# Nanobody variants against a Flavobacteriaceae NIPSNAP protein

Target, a NIPSNAP protein from Flavobacteriaceae: MITCHLKYIIDPYQLAAFEDYSKRWIKIVNRLGGQHHGYFMPSEGANNIAYALFSFPSFADYENYRKKMFSKDDKECVEAFKIAEDTRCIISYERNFLRPVFE

Starting nanobody, numbered sequentially: EVQLVESGGGVVQPGGSLRLSCAASGFTDNDRGMYWYRQAAGIERELIASITYEGSTFYVKSVKGRFTISRDNSENTMYLQMNSLRAEDTGLYYCAKSQWIDDPDPSSEFAFKFYWGQGTLVTVSS

Structure prediction before any mutation:
């Protein structure tokens, strides 16, 4: 199992757009064979940093997900990307793959 | 190859006006948004205005009511009319446009790539 961690630097004036983006991607990841653990919006402290975590059984499953998420034929993905494109709510991002540890 | 060419920058007194233009060429997908960014010395680029292909606009608070973004989709050209210019409007103004990508870089999180012009300098001084 691999876990993808995303740190987003977001435009604090576009938090509503980023939240809409987040809700759409939770559904998309779960549909495309992943397990989404949620988006974590600013609450106290910095007003422009958000996080997301989701997992796939393997890097092969993640690569298949990437092929599907970038398809012009996947209307849900196209619409979600259009939010980020139109509003520029995401200024930058940092993606790391993590090995989960459980007891 | 995609290109974005800004023009219309210059030196102007406070309260003055400038009109910036951005000509886009080589894009395969012309139904994407266009954007004006500004960079003052020692500061990160900031989005100041954007316009969708359908004509929906966005402005940051510091320029709303003073700047007007528009686009001519037949000429693939975007404009920024800047009125009531202030010293804090001084900076390098960048045009940007997105295009859908079919085979994104493995590090990419988006199905679109963002392209930048070279910038046009606006100086507001008395």
């Amino acid at each position: 199992m691999i876990t993808c961690h995303l740190k987003y630097i977001i435009d604090p004036y576009q938090l509503a757009a980023f939240e809409d983006y987040s809700k759409r991607w939770i559904k998309i990841v779960n549909r495309l064979g992943g397990q989404h653990h949620g988006y974590f919006m600013p609450s106290e402290g910095a007003n422009n940093i958000a996080y997301a975590l989701f997992s796939f059984p393997s890097f092969a499953d993640y690569e298949n997900y990437r092929k599907k998420m970038f398809s012009k034929d996947d209307k849900e993905c196209v619409e979600a990307f259009k939010i980020a494109e139109d509003t520029r709510c995401i200024i930058s991002y940092e993606r790391n793959f993590l090995r989960p540890v459980f007891e | 190859e995609v290109q974005l060419v800004e023009s219309g920058g210059g030196v102007v007194q406070p309260g003055g006006s400038l009109r910036l233009s951005c000509a886009a060429s080589g894009f395969t997908d012309n139904d994407r948004g266009m954007y004006w960014y500004r960079q003052a010395a020692g500061i990160e680029r900031e989005l100041i205005a954007s316009i969708t292909y359908e004509g929906s606009t966005f402005y940051v608070k510091s320029v709303k009511g003073r700047f007007t973004i528009s686009r001519d989709n037949s000429e693939n050209t975007m404009y920024l009319q800047m009125n009531s210019l202030r010293a804090e409007d001084t900076g390098l103004y960048y045009c940007a446009k997105s295009q859908w990508i079919d085979d994104p870089d493995p590090s990419s999180e988006f199905a679109f790539k963002f392209y930048w012009g070279q910038g046009t300098l606006v100086t507001v001084s008395s």

All structures and binding changes described here are computed predictions, not laboratory measurements.

## Phe110Val and Ala111Pro

In the binder's CDR3 loop, Phe110 contacts target Tyr21, Phe81, Ile90 and Tyr93, and Ala111 lies against target Phe70 and Phe81. When Phe110Val and Ala111Pro are applied, binding is predicted to strengthen, and this becomes the working design. Val110 keeps only Phe81, Pro111 keeps both partners, and binder Trp100 gains a hydrogen bond to target Glu85. Proline may stiffen the loop, but neither mutation is tested alone.

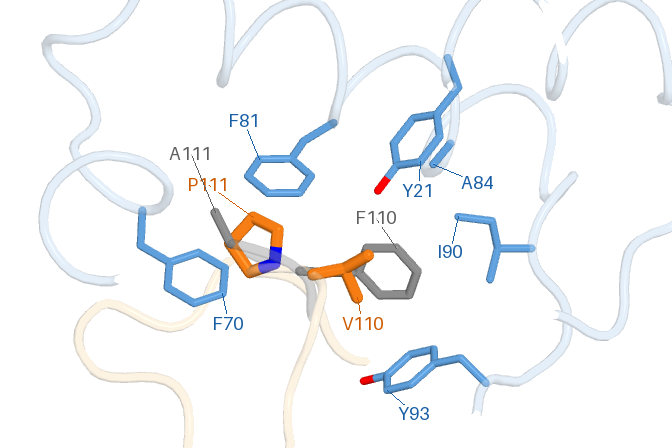
Phe110Val and Ala111Pro near target Phe70, Phe81 and Tyr93, with old side chains gray, new ones orange and target residues blue. In every panel, a dashed line is a polar contact in that particular model; some don't hold up in repeat predictions, and the text doesn't count them.

## Phe58Ile

Phe58 in CDR2 only grazes target Gln14. Given Phe58Ile, predicted binding rises, and the mutation is kept. Ile58 rests on target Thr87, while binder Leu47 and Thr52 gain contact with target Arg88 and Asp86, respectively. The smaller hydrophobic side chain probably lets this face sit closer.

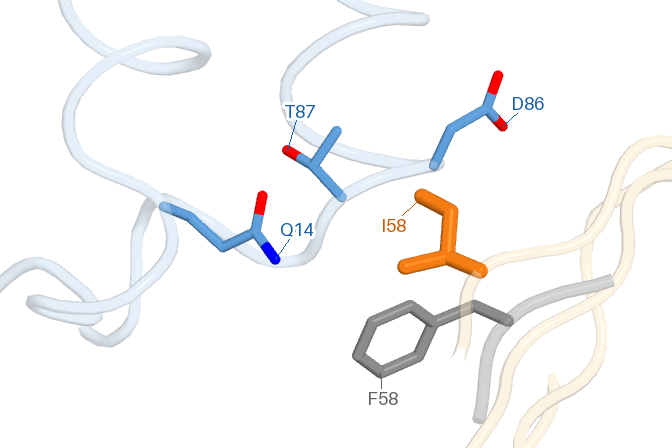
Phe58Ile with target Gln14, Asp86 and Thr87.

## Arg32Glu, Ser50His and Pro106Ser

Arg32 in CDR1 forms a salt bridge with target Glu85, Ser50 in CDR2 brushes target Asp86, and the backbone of CDR3 Pro106 hydrogen-bonds to target Arg66 and Arg95. Swapped into the working design, these mutations severely impair modelled binding. His50 meets Asp86, but the salt bridge and the Arg66 bond disappear. Placing an acid beside Glu85 plausibly contributes.

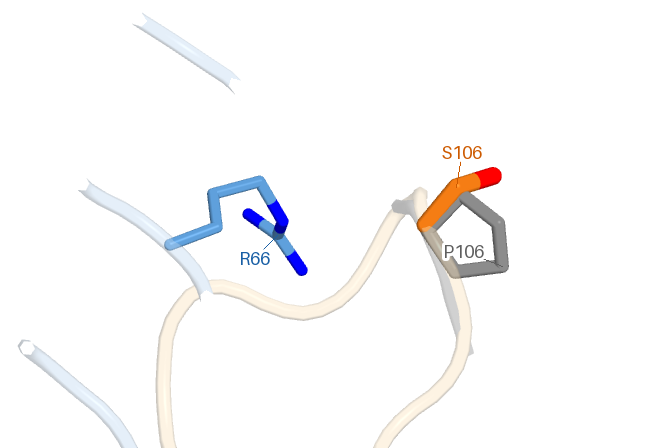
Pro106Ser with target Arg66.

## Thr52Lys, Phe112Tyr and Phe114Ser

Binder Thr52 touches target Asp86; in CDR3, Phe112 covers target Phe81, Ala84 and Glu85, and Phe114 lies on target Arg88. With all three mutated, binding is expected to weaken. Lys52 pairs with Asp86, Tyr112 hydrogen-bonds to the Glu85 backbone, and Ser114 to Arg88. These polar links may not repay the lost packing on Phe81 and Arg88, or the broken salt bridge from binder Glu54 to target Lys82.

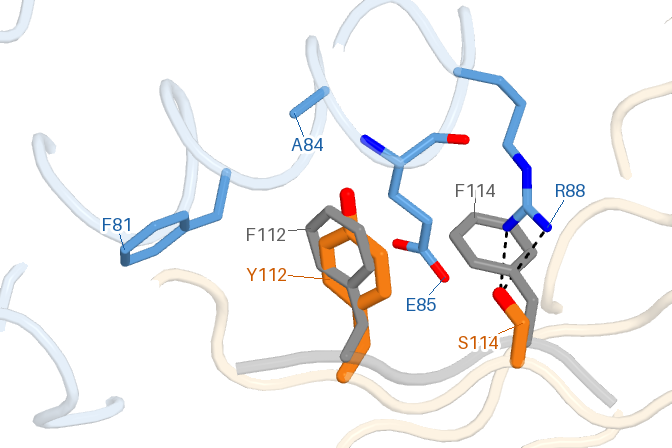
Phe112Tyr and Phe114Ser with target Phe81, Ala84, Glu85 and Arg88.

## Ile58Thr and Pro106Ser

Binder Ile58 contacts target Thr87, and the Pro106 backbone holds target Arg66 and Arg95. Given Ile58Thr and Pro106Ser, computed binding drops. Thr58 has no stable partner, and Ser106 retains only Arg95. Less hydrophobic surface and a looser loop could both matter.

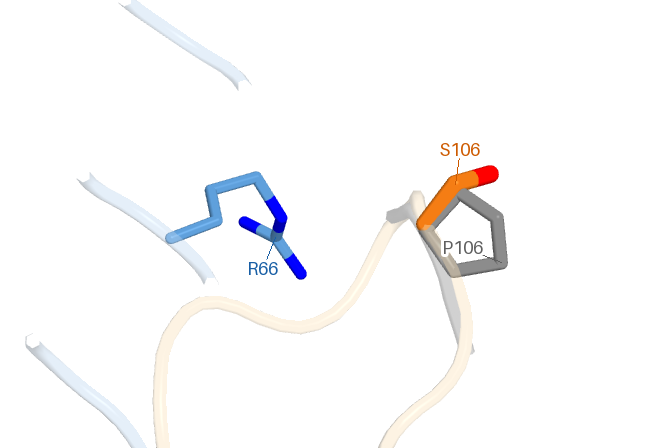
Pro106Ser beside target Arg66.

## Ser107Asp

Ser107 in CDR3 makes marginal contact with target Tyr93 and Arg95. Introduced into the working design, Ser107Asp leaves predicted binding about the same and is not adopted. Asp107 forms a salt bridge with Arg95, whose benefit may be offset by the cost of stripping water from the charges.

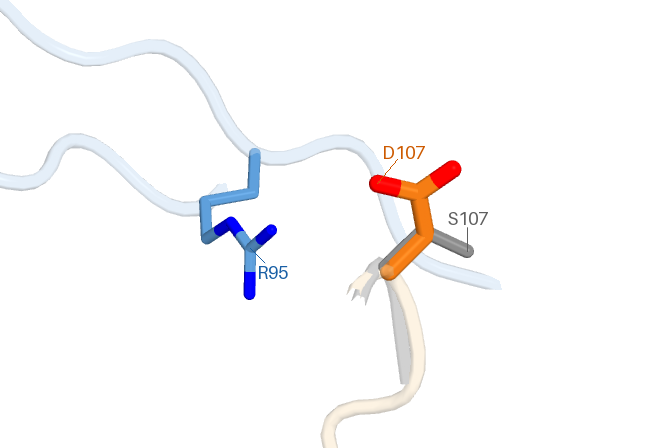
Ser107Asp with target Arg95.

## Gly33Ala, Ser107Asp and Phe114Leu

In the binder, CDR1 Gly33 skims target Glu85, Ser107 skims target Tyr93 and Arg95, and Phe114 rests on target Arg88. When the three mutations are applied, binding is predicted to strengthen, giving a new working design. Ala33 remains peripheral, Asp107 pairs with Arg95, and Leu114 stays on Arg88, which loses its hydrogen bond to binder Tyr37. Ser107Asp alone is neutral, so the gain presumably involves at least one other mutation, though the contacts do not explain it.

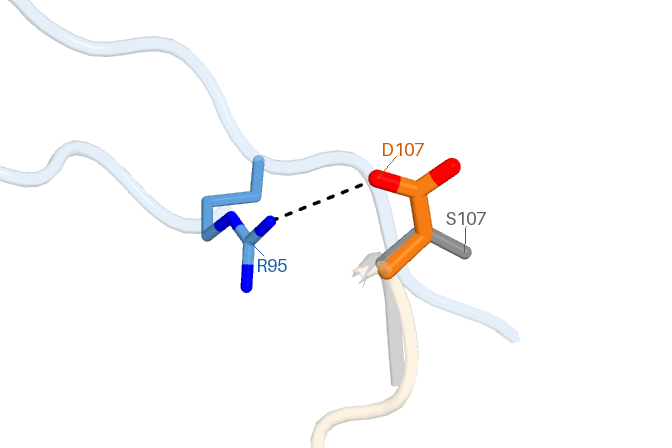
Ser107Asp beside target Arg95.

## Trp100Arg

Trp100 in CDR3 lies against target Val78, Phe81 and Glu85, hydrogen-bonding to the last. Given Trp100Arg, modelled binding drops. Arg100 instead reaches target Lys72 and the Phe70 backbone. A flexible, charged side chain seems a poor substitute for a broad ring on this largely nonpolar helix surface.

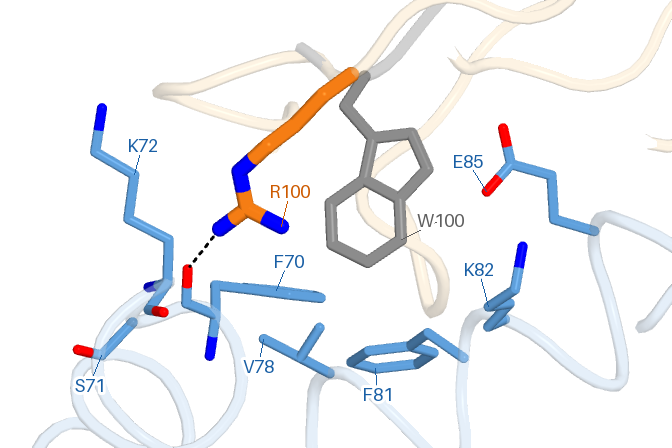
Trp100Arg with target Phe70, Lys72, Val78, Phe81 and Glu85.

## Ser50Asp, Val110Tyr and Leu114Glu

Binder Ser50 now hydrogen-bonds to the target Asp86 backbone, while Val110 touches target Phe81 and Leu114 target Arg88. Swapped into the working design, these mutations greatly impair predicted binding. Tyr110 adds target Ala84 and Glu114 pairs with Arg88, but Asp50 loses the backbone bond, and binder Tyr35 and Trp100 lose theirs to target Glu85. Extra negative charge near Asp86, or tyrosine's bulk, may displace the binder.

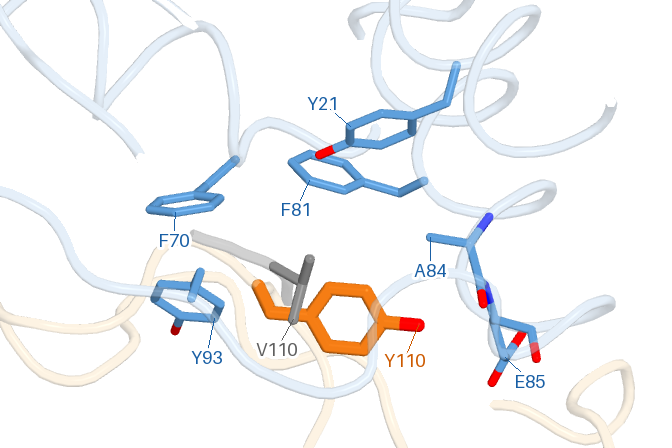
Val110Tyr with target Tyr21, Phe81, Ala84 and Tyr93.

## Arg32Gly and Pro106Ala

Binder Arg32 pairs with target Glu85, and Pro106 bonds through its backbone to target Arg66 and Arg95. With Arg32Gly and Pro106Ala applied, binding is expected to weaken sharply. Ala106 preserves both bonds, but the Glu85 salt bridge goes, as does binder Glu54's bridge to target Lys82. Lost charge pairing and added flexibility are both plausible causes.

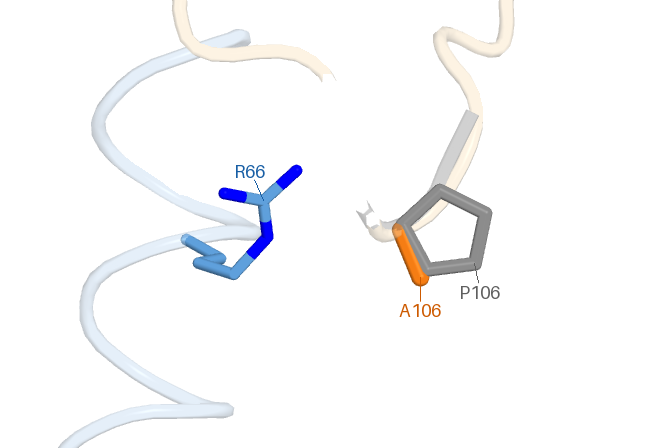
Pro106Ala with target Arg66.

## Arg32Tyr, Asp105Asn and Pro106Glu

Binder Arg32 bridges to target Glu85; the Asp105 and Pro106 backbones engage target Arg66, and Pro106 also target Arg95. Given these mutations, computed binding drops steeply. Tyr32 merely grazes target Lys72, Asn105 has no lasting contact, and Glu106 keeps only Arg66. Disturbing two polar anchors together probably explains the loss.

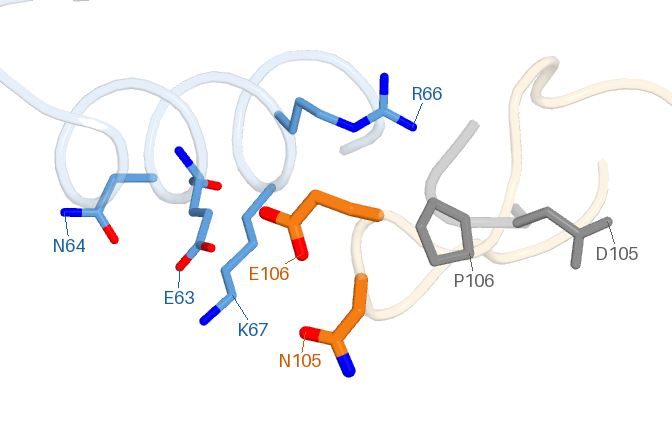
Pro106Glu and Asp105Asn with target Glu63, Asn64, Arg66 and Lys67.

## Ser98Gly

Ser98, early in CDR3, touches and hydrogen-bonds to target Glu85. Placed in the working design, Ser98Gly severely impairs predicted binding. Gly98 scarcely reaches Glu85, and other contacts are unchanged. This suggests that the small hydroxyl is important, although glycine may also loosen the loop's base.

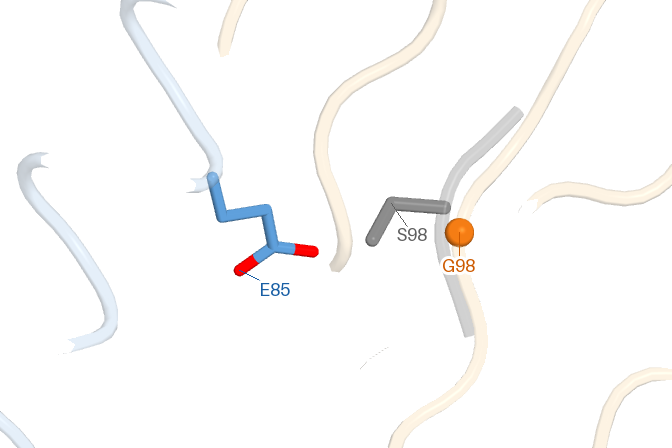
Ser98Gly with target Glu85.

## Arg32Leu and Ser98Ile

Binder Arg32 and Ser98 give target Glu85 a salt bridge and a hydrogen bond. When Arg32Leu and Ser98Ile are applied, binding is predicted to weaken greatly. Both new side chains touch Glu85, but neither can bond to its carboxylate. Nonpolar contact apparently cannot replace polar partners around this charge.

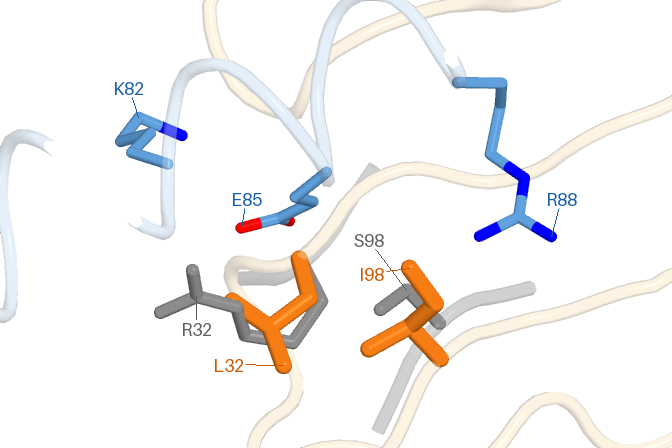
Ser98Ile and Arg32Leu with target Lys82, Glu85 and Arg88.

## Thr52Ser, Pro104Glu and Pro111Gly

Binder Thr52 rests on target Asp86, Pro104 on target Phe70, and Pro111 on target Phe70 and Phe81. Given the three mutations, modelled binding drops sharply. Ser52 and Gly111 retain only faint contact, and Glu104 has no steady partner. Removing two prolines likely costs both hydrophobic packing and loop rigidity.

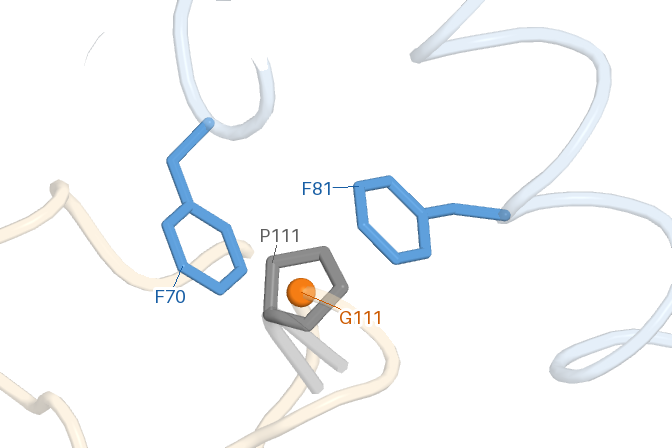
Pro111Gly with target Phe70 and Phe81.

## Asp105Thr, Val110Leu and Leu114Phe

The binder's Asp105 backbone bonds to target Arg66, Val110 touches target Phe81, and Leu114 target Arg88. Swapped into the working design, these mutations impair computed binding. Those contacts persist and Leu110 adds target Ile90 and Tyr93, although binder Phe112 leaves Phe81. The contacts offer no clear explanation.

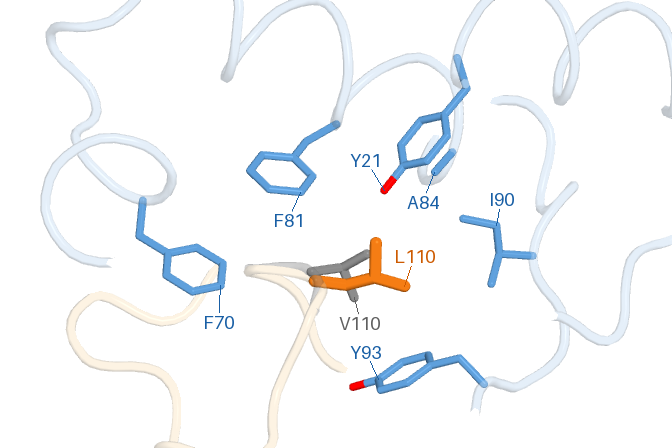
Val110Leu with target Phe81, Ile90 and Tyr93.

## Arg32Gly and Tyr35Phe

In CDR1, Arg32 pairs with target Glu85, while Tyr35 hydrogen-bonds to that residue's backbone and lies on target Arg88. With both mutations applied, binding is expected to weaken. Phe35 contacts target Asp86 and Arg88, but both polar links vanish. A new backbone bond from binder Ala33 to Glu85 may partly compensate.

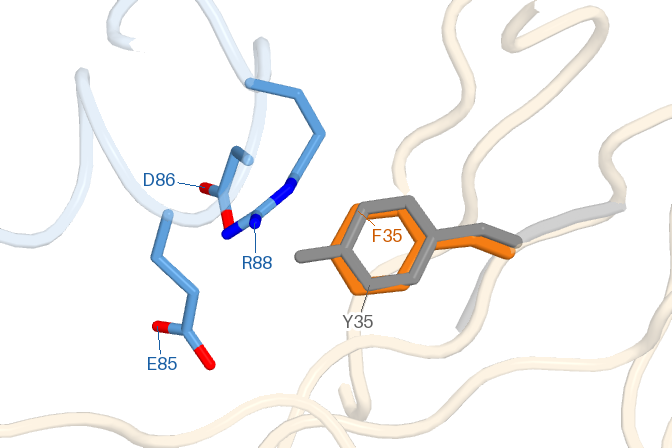
Tyr35Phe with target Glu85, Asp86 and Arg88.

## Pro106Ser

The backbone of binder Pro106 engages target Arg66 and Arg95. Given Pro106Ser alone, predicted binding drops. Ser106 keeps only Arg66, and binder Trp100 shifts from target Phe81 and Glu85 toward Phe70 and Lys72. This distant change suggests that proline helps set the shape of CDR3.

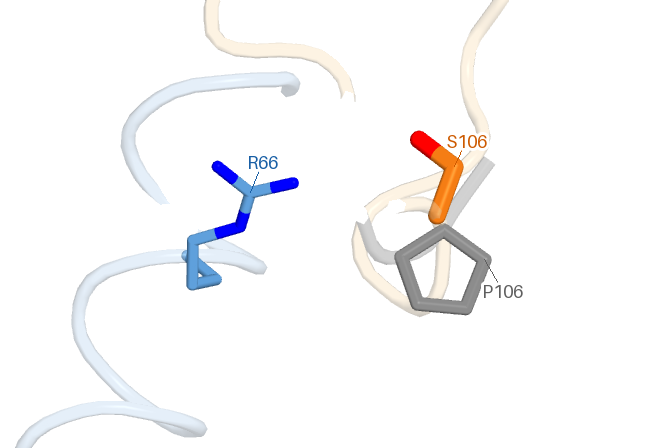
Pro106Ser near target Arg66.

## The final design and what the target favors

The best design carries Gly33Ala, Phe58Ile, Ser107Asp, Phe110Val, Ala111Pro and Phe114Leu, and is predicted to bind far better than the start, with a confidently modelled interface.

Final sequence: EVQLVESGGGVVQPGGSLRLSCAASGFTDNDRAMYWYRQAAGIERELIASITYEGSTIYVKSVKGRFTISRDNSENTMYLQMNSLRAEDTGLYYCAKSQWIDDPDPDSEVPFKLYWGQGTLVTVSS

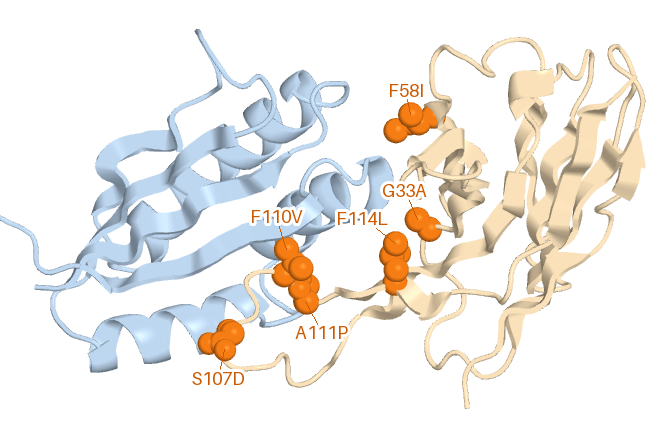
The final complex, with the target pale blue, the binder pale orange and side chains that differ from the start as orange spheres.

The predictions favor polar partners around target Glu85: a small hydroxyl at binder position 98 and, on evidence from combined mutations only, Arg32 and Tyr35. On the target's Phe70, Val78 and Phe81 surface, they favor the rings of binder Trp100 and Phe112 alongside compact Pro104, Val110 and Pro111. Binder Pro106 appears to position the backbone for target Arg66 and Arg95, which also pair with binder Glu109. Aliphatic side chains at binder positions 58 and 114 suit target Thr87 and Arg88.

The predictions disfavor removing Glu85's polar partners, replacing CDR3 prolines and trading hydrophobic packing for charge. An added salt bridge or a larger side chain does not by itself ensure stronger predicted binding.